User: The target is a fungal N-terminal domain-containing protein from Coleophoma, possibly just one domain of it, and the binder is a nanobody.

Target sequence: MATMTADNTVRSLGECICFISALRASEHLHQVLAGIKTQPLDQILGPTRQAATVVQQYSTCSFCTDSSRFSLYAILLRQANECYSALLQRESKADSNASSQSQDKTIKIQIGAFEIDAPLDAAFQAVILSEIKHSTNAVSELEAILQPGGIKGAKEMWDTTTWTYQHGLVVALKNDLLKTRDETLKMAERL

Starting nanobody: QVQLVESGGGLVQAGGSLRLSCAASGFTSGIVTMGWYRQAPGKEREFVAAISWSDGSTYYADSVKGRFTISRDNAKNTVYLQMNSLKPEDTAVYYCAVVKLGDTSSRDLEIYWGQGTQVTVSS

Co-folded model of the target and the binder:
Amino acid sequence: MATMTADNTVRSLGECICFISALRASEHLHQVLAGIKTQPLDQILGPTRQAATVVQQYSTCSFCTDSSRFSLYAILLRQANECYSALLQRESKADSNASSQSQDKTIKIQIGAFEIDAPLDAAFQAVILSEIKHSTNAVSELEAILQPGGIKGAKEMWDTTTWTYQHGLVVALKNDLLKTRDETLKMAERL
Amino acid sequence: QVQLVESGGGLVQAGGSLRLSCAASGFTSGIVTMGWYRQAPGKEREFVAAISWSDGSTYYADSVKGRFTISRDNAKNTVYLQMNSLKPEDTAVYYCAVVKLGDTSSRDLEIYWGQGTQVTVSS
Repeated sequence: MATMTADNTVRSLGECICFISALRASEHLHQVLAGIKTQPLDQILGPTRQAATVVQQYSTCSFCTDSSRFSLYAILLRQANECYSALLQRESKADSNASSQSQDKTIKIQIGAFEIDAPLDAAFQAVILSEIKHSTNAVSELEAILQPGGIKGAKEMWDTTTWTYQHGLVVALKNDLLKTRDETLKMAERL
Repeated sequence: QVQLVESGGGLVQAGGSLRLSCAASGFTSGIVTMGWYRQAPGKEREFVAAISWSDGSTYYADSVKGRFTISRDNAKNTVYLQMNSLKPEDTAVYYCAVVKLGDTSSRDLEIYWGQGTQVTVSS
């Protein structure tokens, strides 16, 4: 049984929470995806943002050097992208069914004393694009791990077949996120 | 039938140049990366260079940066490695590699290796 200290220094004692955090985030995204048709937007985007955050924490962790766990973090971002894609499908159907009503809805955006009434669909698009960017940035962090001199020693210590597979996984994930971003941009062009 | 055909290897003096080619056939789509790896006698196969098929981003081992250039011709499914300022340490069998998405809906990756081409750099 692990002992917790008052200052919660698990990472500094040769242990870290990266793997447990990733497992919890993955289970949460699985649950979100299973209920995606009825989930409120914040209940989808909170967990996808947390997944990106978990990957960023992993990317700066010098304790997690094991090649066997790298793909978990790439898969976590694939799950996030599945949530973005499913959300876009859900919102596309809603627009089709209520197209005239949805164009009348607005949301107030406040920047200090300055207020803007923005169309709801444009605000939705901007939020989704911002969240996809968080995941895209996290993928770039995974890519950096695979380069020479990365903090996990991947290029120096992992066998070539493992490295090659993980590199391909990251590149394929980048491509998938770009497709989802492009689909999100096309939502605004359906008029 | 998937095939990778490497060419351009040979014997060259230190400081010289070689250009390797790898033509991929039997791939309809789904190529993620193409690249080059090398294996010197008694050593593990090591990464040399790769190029992303979708956006052309390039990746190099530190030992070859500034001397080697990877490029592609997507229409021909061909990748090239221009090797300049060759050193005896570059002596190895050079293997072409393709990483692609599988043809099924599983999204599994597949790695295909060429037979290799010998590069020998004499001092």

Where is the site?

Expert: It is mostly helical, centered on target residues T160 to D176, with E143 and the loop residue P148 alongside. All three nanobody CDRs and part of the framework touch it. Numbering is sequential along each chain. Every structure and binding outcome here comes from computational prediction, not measurement.

User: Each candidate is compared with the parent sequence, the best design so far. Does S52Y do anything to binding at all?

Expert: Yes, it is predicted to weaken it greatly. S52 in CDR2 only grazes target V171, and with tyrosine no reliable complex emerges. There may be too little room for a ring.

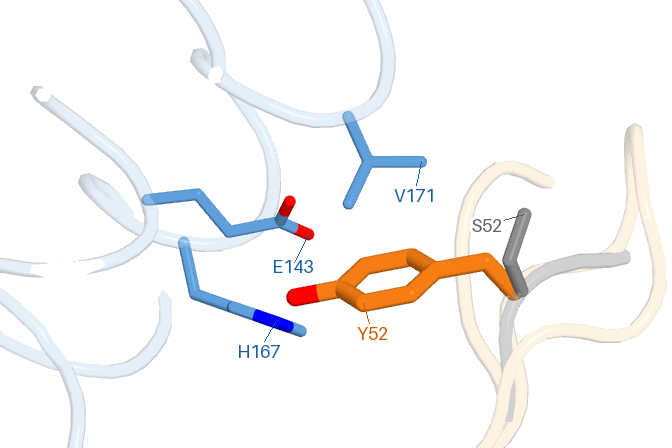
S52Y overlaid on the parent's pose near target E143, H167 and V171, with the old side chain gray, the new one orange and target residues blue. These views use one predicted model apiece and draw its polar contacts as dashes; the text follows the consensus of the predictions, so the two can differ.

User: What happens to binding when the nanobody carries Y59W and I111E?

Expert: It probably deteriorates sharply. Y59 in CDR2 hydrogen-bonds to target E143 and lies against H167, while I111 in CDR3 rests on target T164 and Y165. The candidate has no dependable pose. Losing the hydroxyl or putting charge into a packed spot could each be responsible.

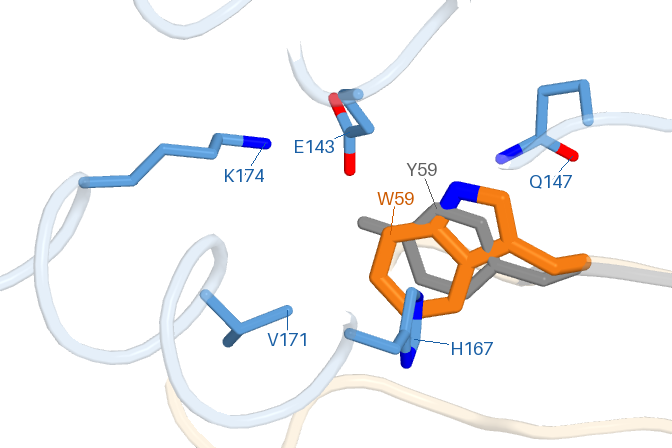
Y59W overlaid on the parent's pose near target E143, H167 and K174.

User: What happens in the T33Q, R107L variant?

Expert: Binding likely goes far down. T33 in CDR1 touches target V171, and R107 in CDR3 forms a salt bridge with target D176. Glutamine is longer than threonine and leucine cannot pair with an acid, but the placement is too uncertain to show which matters.

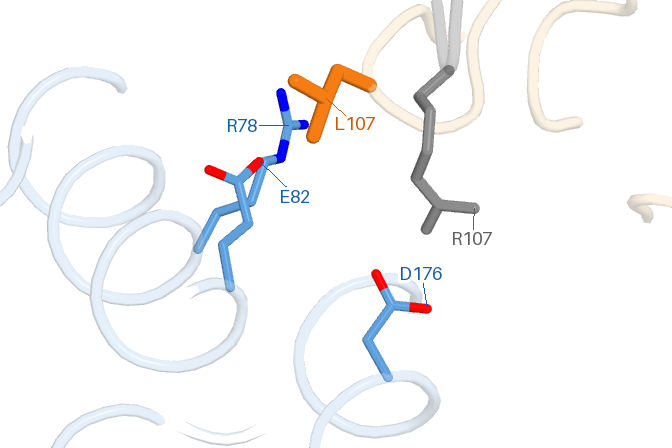
R107L overlaid on the parent's pose near target R78, E82 and D176.

User: Is S54F with L109T harmful or helpful?

Expert: Very harmful, the prediction suggests, with no convincing complex. S54 in CDR2 hydrogen-bonds to target N175, and L109 in CDR3 covers target Y165, G168 and L169. Phenylalanine may be too bulky, or threonine too small and polar.

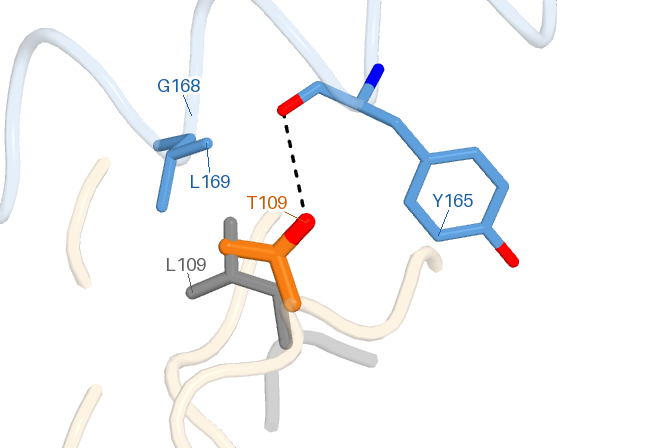
L109T beside target Y165, G168 and L169.

User: What are R107Y and L109F likely to do to binding?

Expert: Likely diminish it severely, and the binding mode becomes uncertain. Tyrosine gives up the charge pairing with target D176, while phenylalanine puts a rigid ring where leucine fits over target G168. Their effects cannot be separated.

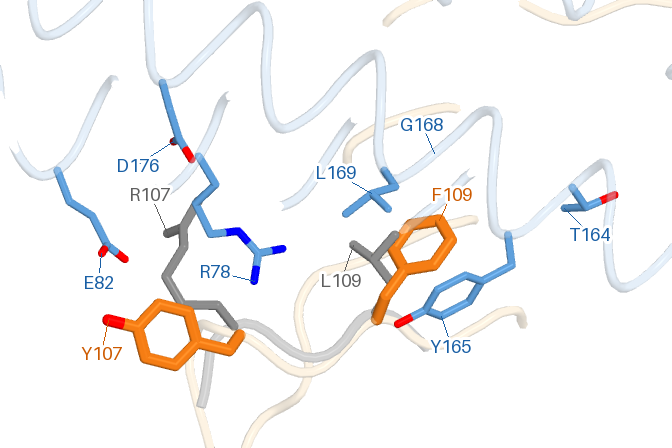
R107Y and L109F overlaid on the parent's pose near target Y165, G168, L169 and D176.

User: Is the V32A, R107I variant expected to bind less well than the parent sequence?

Expert: Yes, much weaker binding is predicted, without a trustworthy pose. V32 in CDR1 nestles against target G168, V171 and A172. Alanine would fill less of that space, and isoleucine removes the salt bridge to target D176.

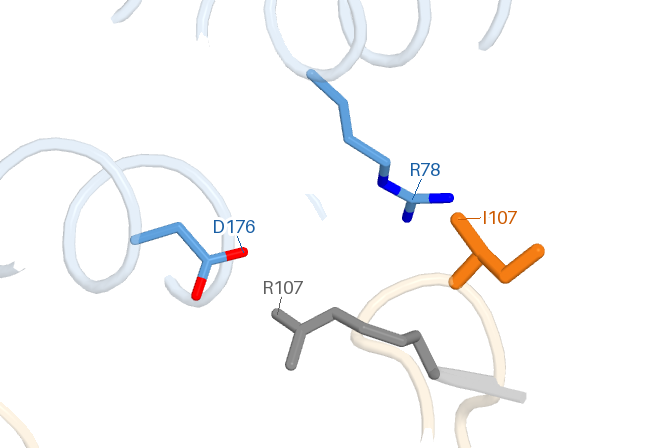
R107I overlaid on the parent's pose near target R78 and D176.

User: Does S54V do anything to binding?

Expert: Yes, it is predicted to strengthen it. Serine's hydrogen bond to target N175 gives way to valine packing against the same residue, and framework R45 gains packing against target T160. An exposed hydrogen bond competes with water, so a compact nonpolar contact may be worth more. S54V enters the parent sequence.

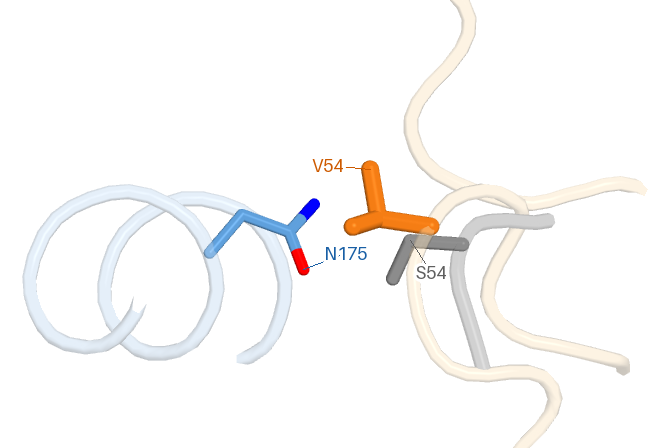
S54V beside target N175.

User: What happens when the nanobody carries V32W?

Expert: Binding probably deteriorates badly, and no credible complex remains. Valine sits close to the helix at target G168, V171 and A172. Glycine and alanine let a neighbor approach the backbone, and at that distance tryptophan presumably cannot fit.

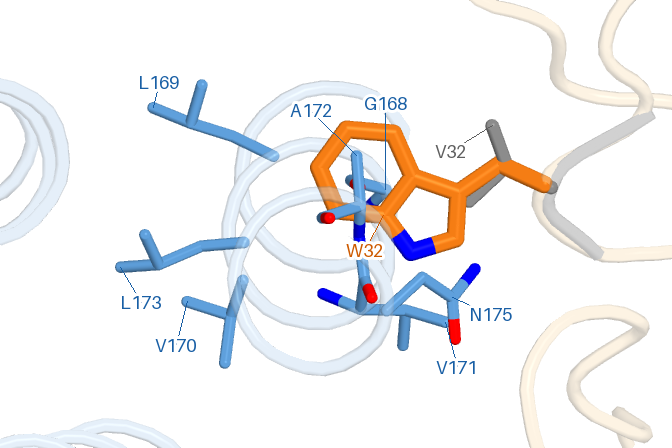
V32W overlaid on the parent's pose near target G168, V171 and A172.

User: What happens in the I111M variant?

Expert: Binding likely drops steeply. Isoleucine lies against target T164 and Y165, whereas the methionine candidate cannot be placed reliably. Both are hydrophobic, so the branched, less flexible shape may matter, though the contacts do not explain so large a loss.

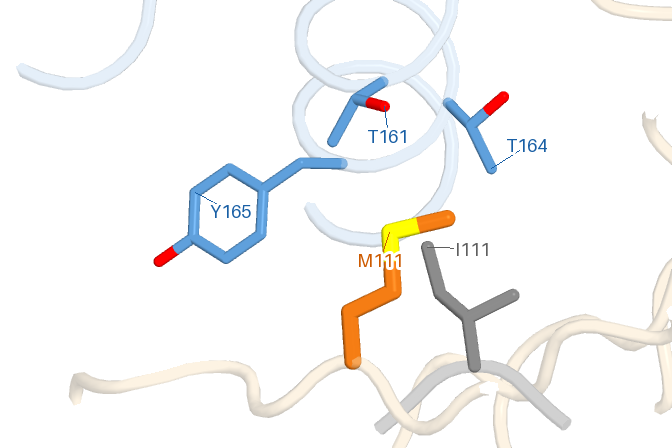
I111M beside target T161, T164 and Y165.

User: Is R107S harmful or helpful?

Expert: Harmful, apparently, though the modelled complex survives. Arginine pairs with target D176 but also sits near the positive target R78. Serine touches R78 and loses the salt bridge, and R45 loses its packing on target T160. The bridge seems to outweigh the repulsion, so R107 stays.

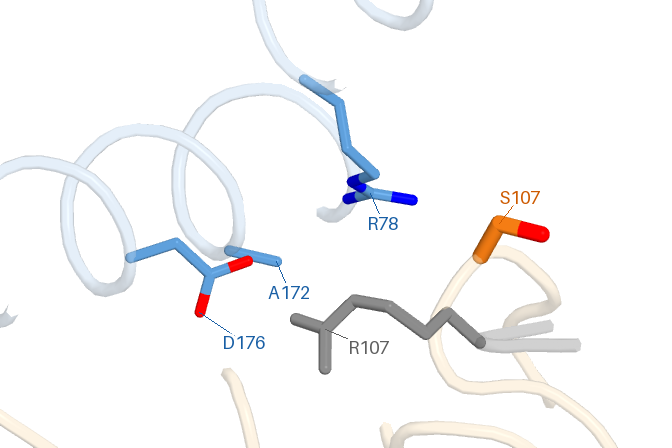
R107S beside target R78, A172 and D176.

User: What are A50Y and I111W likely to do?

Expert: Likely cut binding drastically, leaving no dependable pose. A50 in CDR2 just brushes target H167, and I111 meets target T164 and Y165. Either large ring could hold the nanobody off the helix.

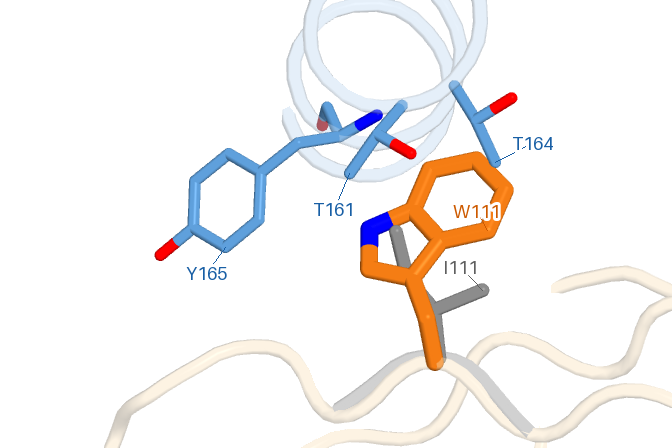
I111W overlaid on the parent's pose near target T161, T164 and Y165.

User: Is the L109P variant predicted to bind less well than the parent sequence?

Expert: Yes, far weaker binding is expected, with the placement unresolved. Here L109 both covers target Y165, G168 and L169 and makes a backbone hydrogen bond to Y165. Proline has less reach, lacks a backbone NH and may distort CDR3.

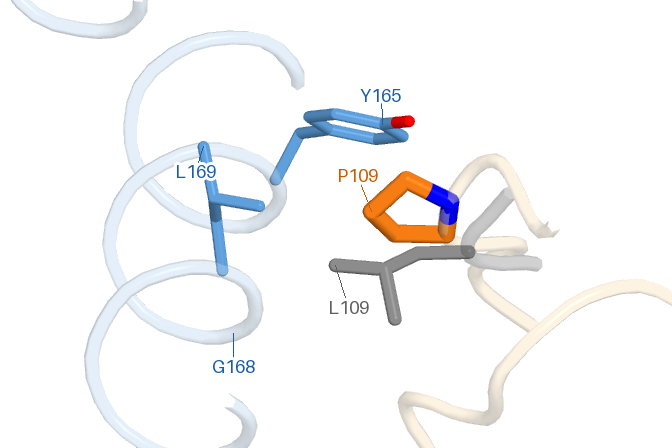
L109P overlaid on the parent's pose near target Y165, G168 and L169.

User: Do V54S and R107L do anything to binding?

Expert: Yes, they are predicted to weaken it greatly, and no reliable complex forms. Valine's packing on target N175 and the salt bridge to target D176 both go. This candidate is simply the starting nanobody plus R107L, which points to the leucine. Since serine at 107 does less damage, albeit with V54 in place, a greasy side chain between charged target residues may carry an extra cost.

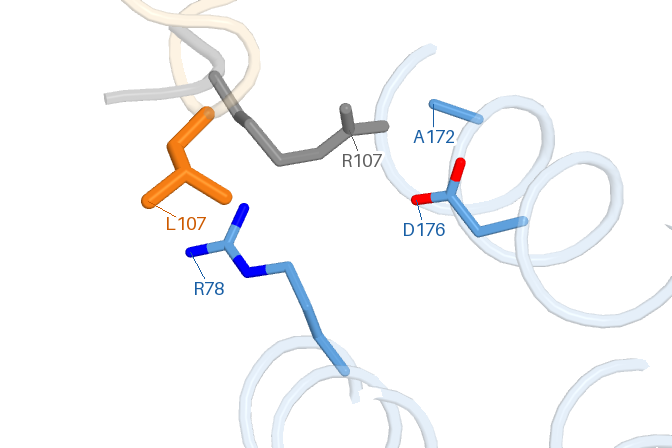
R107L overlaid on the parent's pose near target R78, A172 and D176.

User: What happens when the nanobody carries V54I and D108N?

Expert: Binding probably deteriorates a great deal, with no convincing pose. V54 rests on target N175, and D108 in CDR3 only skims target Y165. One mutation adds a carbon and the other removes a charge, and the contacts do not explain why such modest changes cost so much.

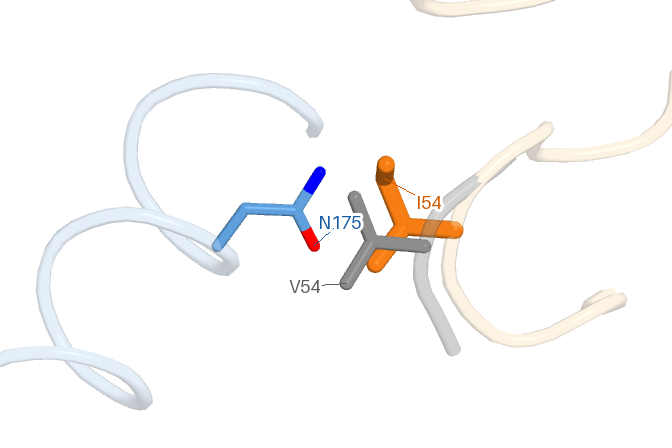
V54I beside target N175.

User: What happens in the S57Y, L109I variant?

Expert: Binding likely goes up. Position 57 in CDR2 hardly reaches target K174 as either residue. Isoleucine keeps the packing on target Y165, G168 and L169 but loses the backbone hydrogen bond. Meanwhile, D108 gains a hydrogen bond to target Y165 and L101 meets target A172, although R45 loses its packing on target T160. CDR3 may be settling more snugly, but neither mutation can be credited alone. Both join the parent sequence.

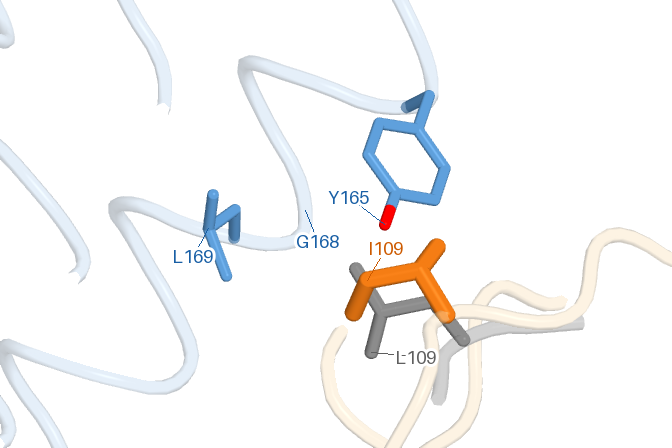
L109I beside target Y165, G168 and L169.

User: Is V32S harmful or helpful?

Expert: Very harmful, by the prediction, and the pose becomes uncertain. Serine would offer a small polar group where valine covers target G168, V171 and A172. Together with V32W, this suggests the spot needs a medium-sized nonpolar residue.

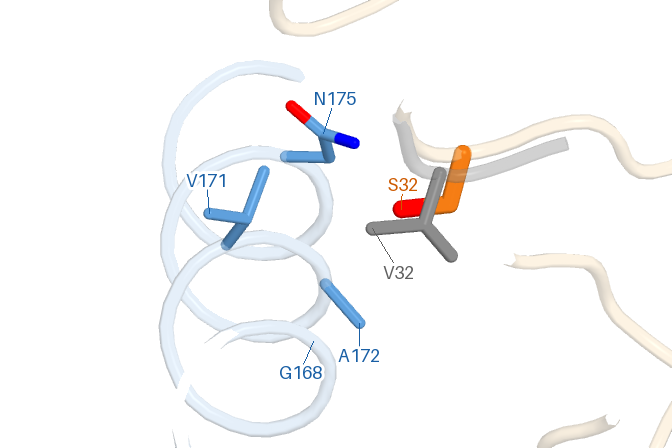
V32S overlaid on the parent's pose near target G168, V171 and A172.

User: What are Y57W and Y59Q likely to do?

Expert: Likely diminish binding sharply, with no credible complex. Y57 is marginal at target K174, whereas Y59 now hydrogen-bonds to target E143 and K174 and packs against E143, H167 and V171. Glutamine lacks that ring and reach, making it the likelier cause, though tryptophan may contribute.

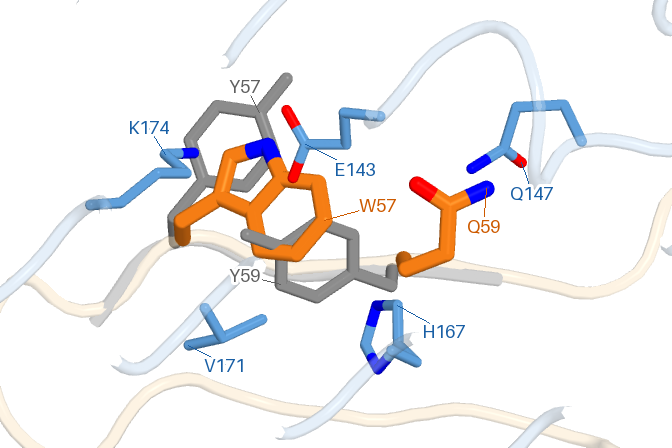
Y59Q and Y57W overlaid on the parent's pose near target E143, H167, V171 and K174.

User: Is the V54S, I109V variant expected to bind less well than the parent sequence?

Expert: Yes, weaker binding is predicted. Serine regains its hydrogen bond to target N175, and valine touches the same residues as isoleucine. R107 adds contact with target R78 and a salt bridge to target E82, but V32 loses target G168, and Y59 loses its packing on target E143 and its bond to K174. The smaller side chains may let the nanobody shift, and neither is kept.

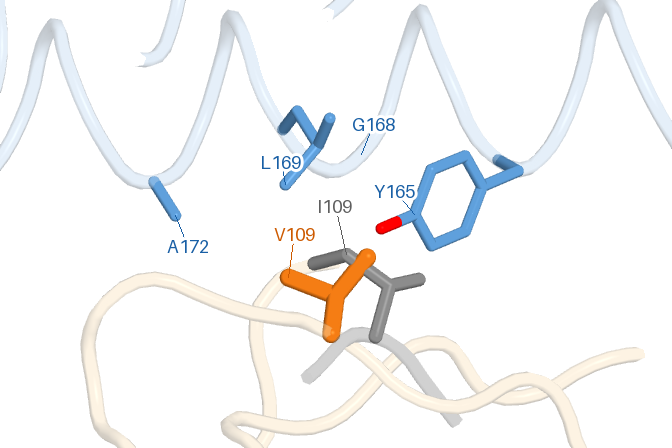
I109V beside target Y165, G168, L169 and A172.

User: Which design comes out best overall?

Expert: The one carrying S54V, S57Y and L109I, which has a confidently modelled interface and is predicted to bind far better than the start.

Final nanobody: QVQLVESGGGLVQAGGSLRLSCAASGFTSGIVTMGWYRQAPGKEREFVAAISWVDGYTYYADSVKGRFTISRDNAKNTVYLQMNSLKPEDTAVYYCAVVKLGDTSSRDIEIYWGQGTQVTVSS

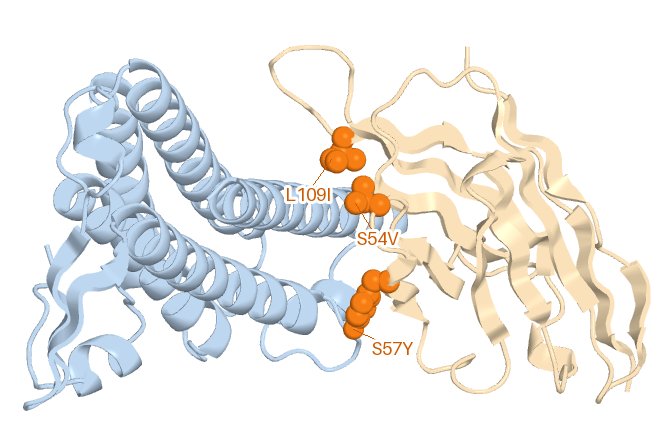
The final complex, with the target pale blue, the nanobody pale orange and side chains that differ from the start as orange spheres.

User: What does this target want from a binder?

Expert: The predictions favor compact, branched hydrophobic side chains along the target helix: V32 against G168, V171 and A172, I109 against Y165, G168 and L169, I111 against T164 and Y165, and V54 against N175. Around these, they favor R107 pairing with target D176 and Y59 linking target E143 and K174. Framework Y37, R45 and F47 meet target T160, W163 and T164, though no candidate tests them.

They disfavor large rings at nanobody positions 32 and 52, serine at 32, proline at 109, methionine at 111 and loss of the charge at 107. Rings at 50, 54, 109 and 111 also fare poorly, but appear only in paired mutations. Close fit seems to matter more than added bulk.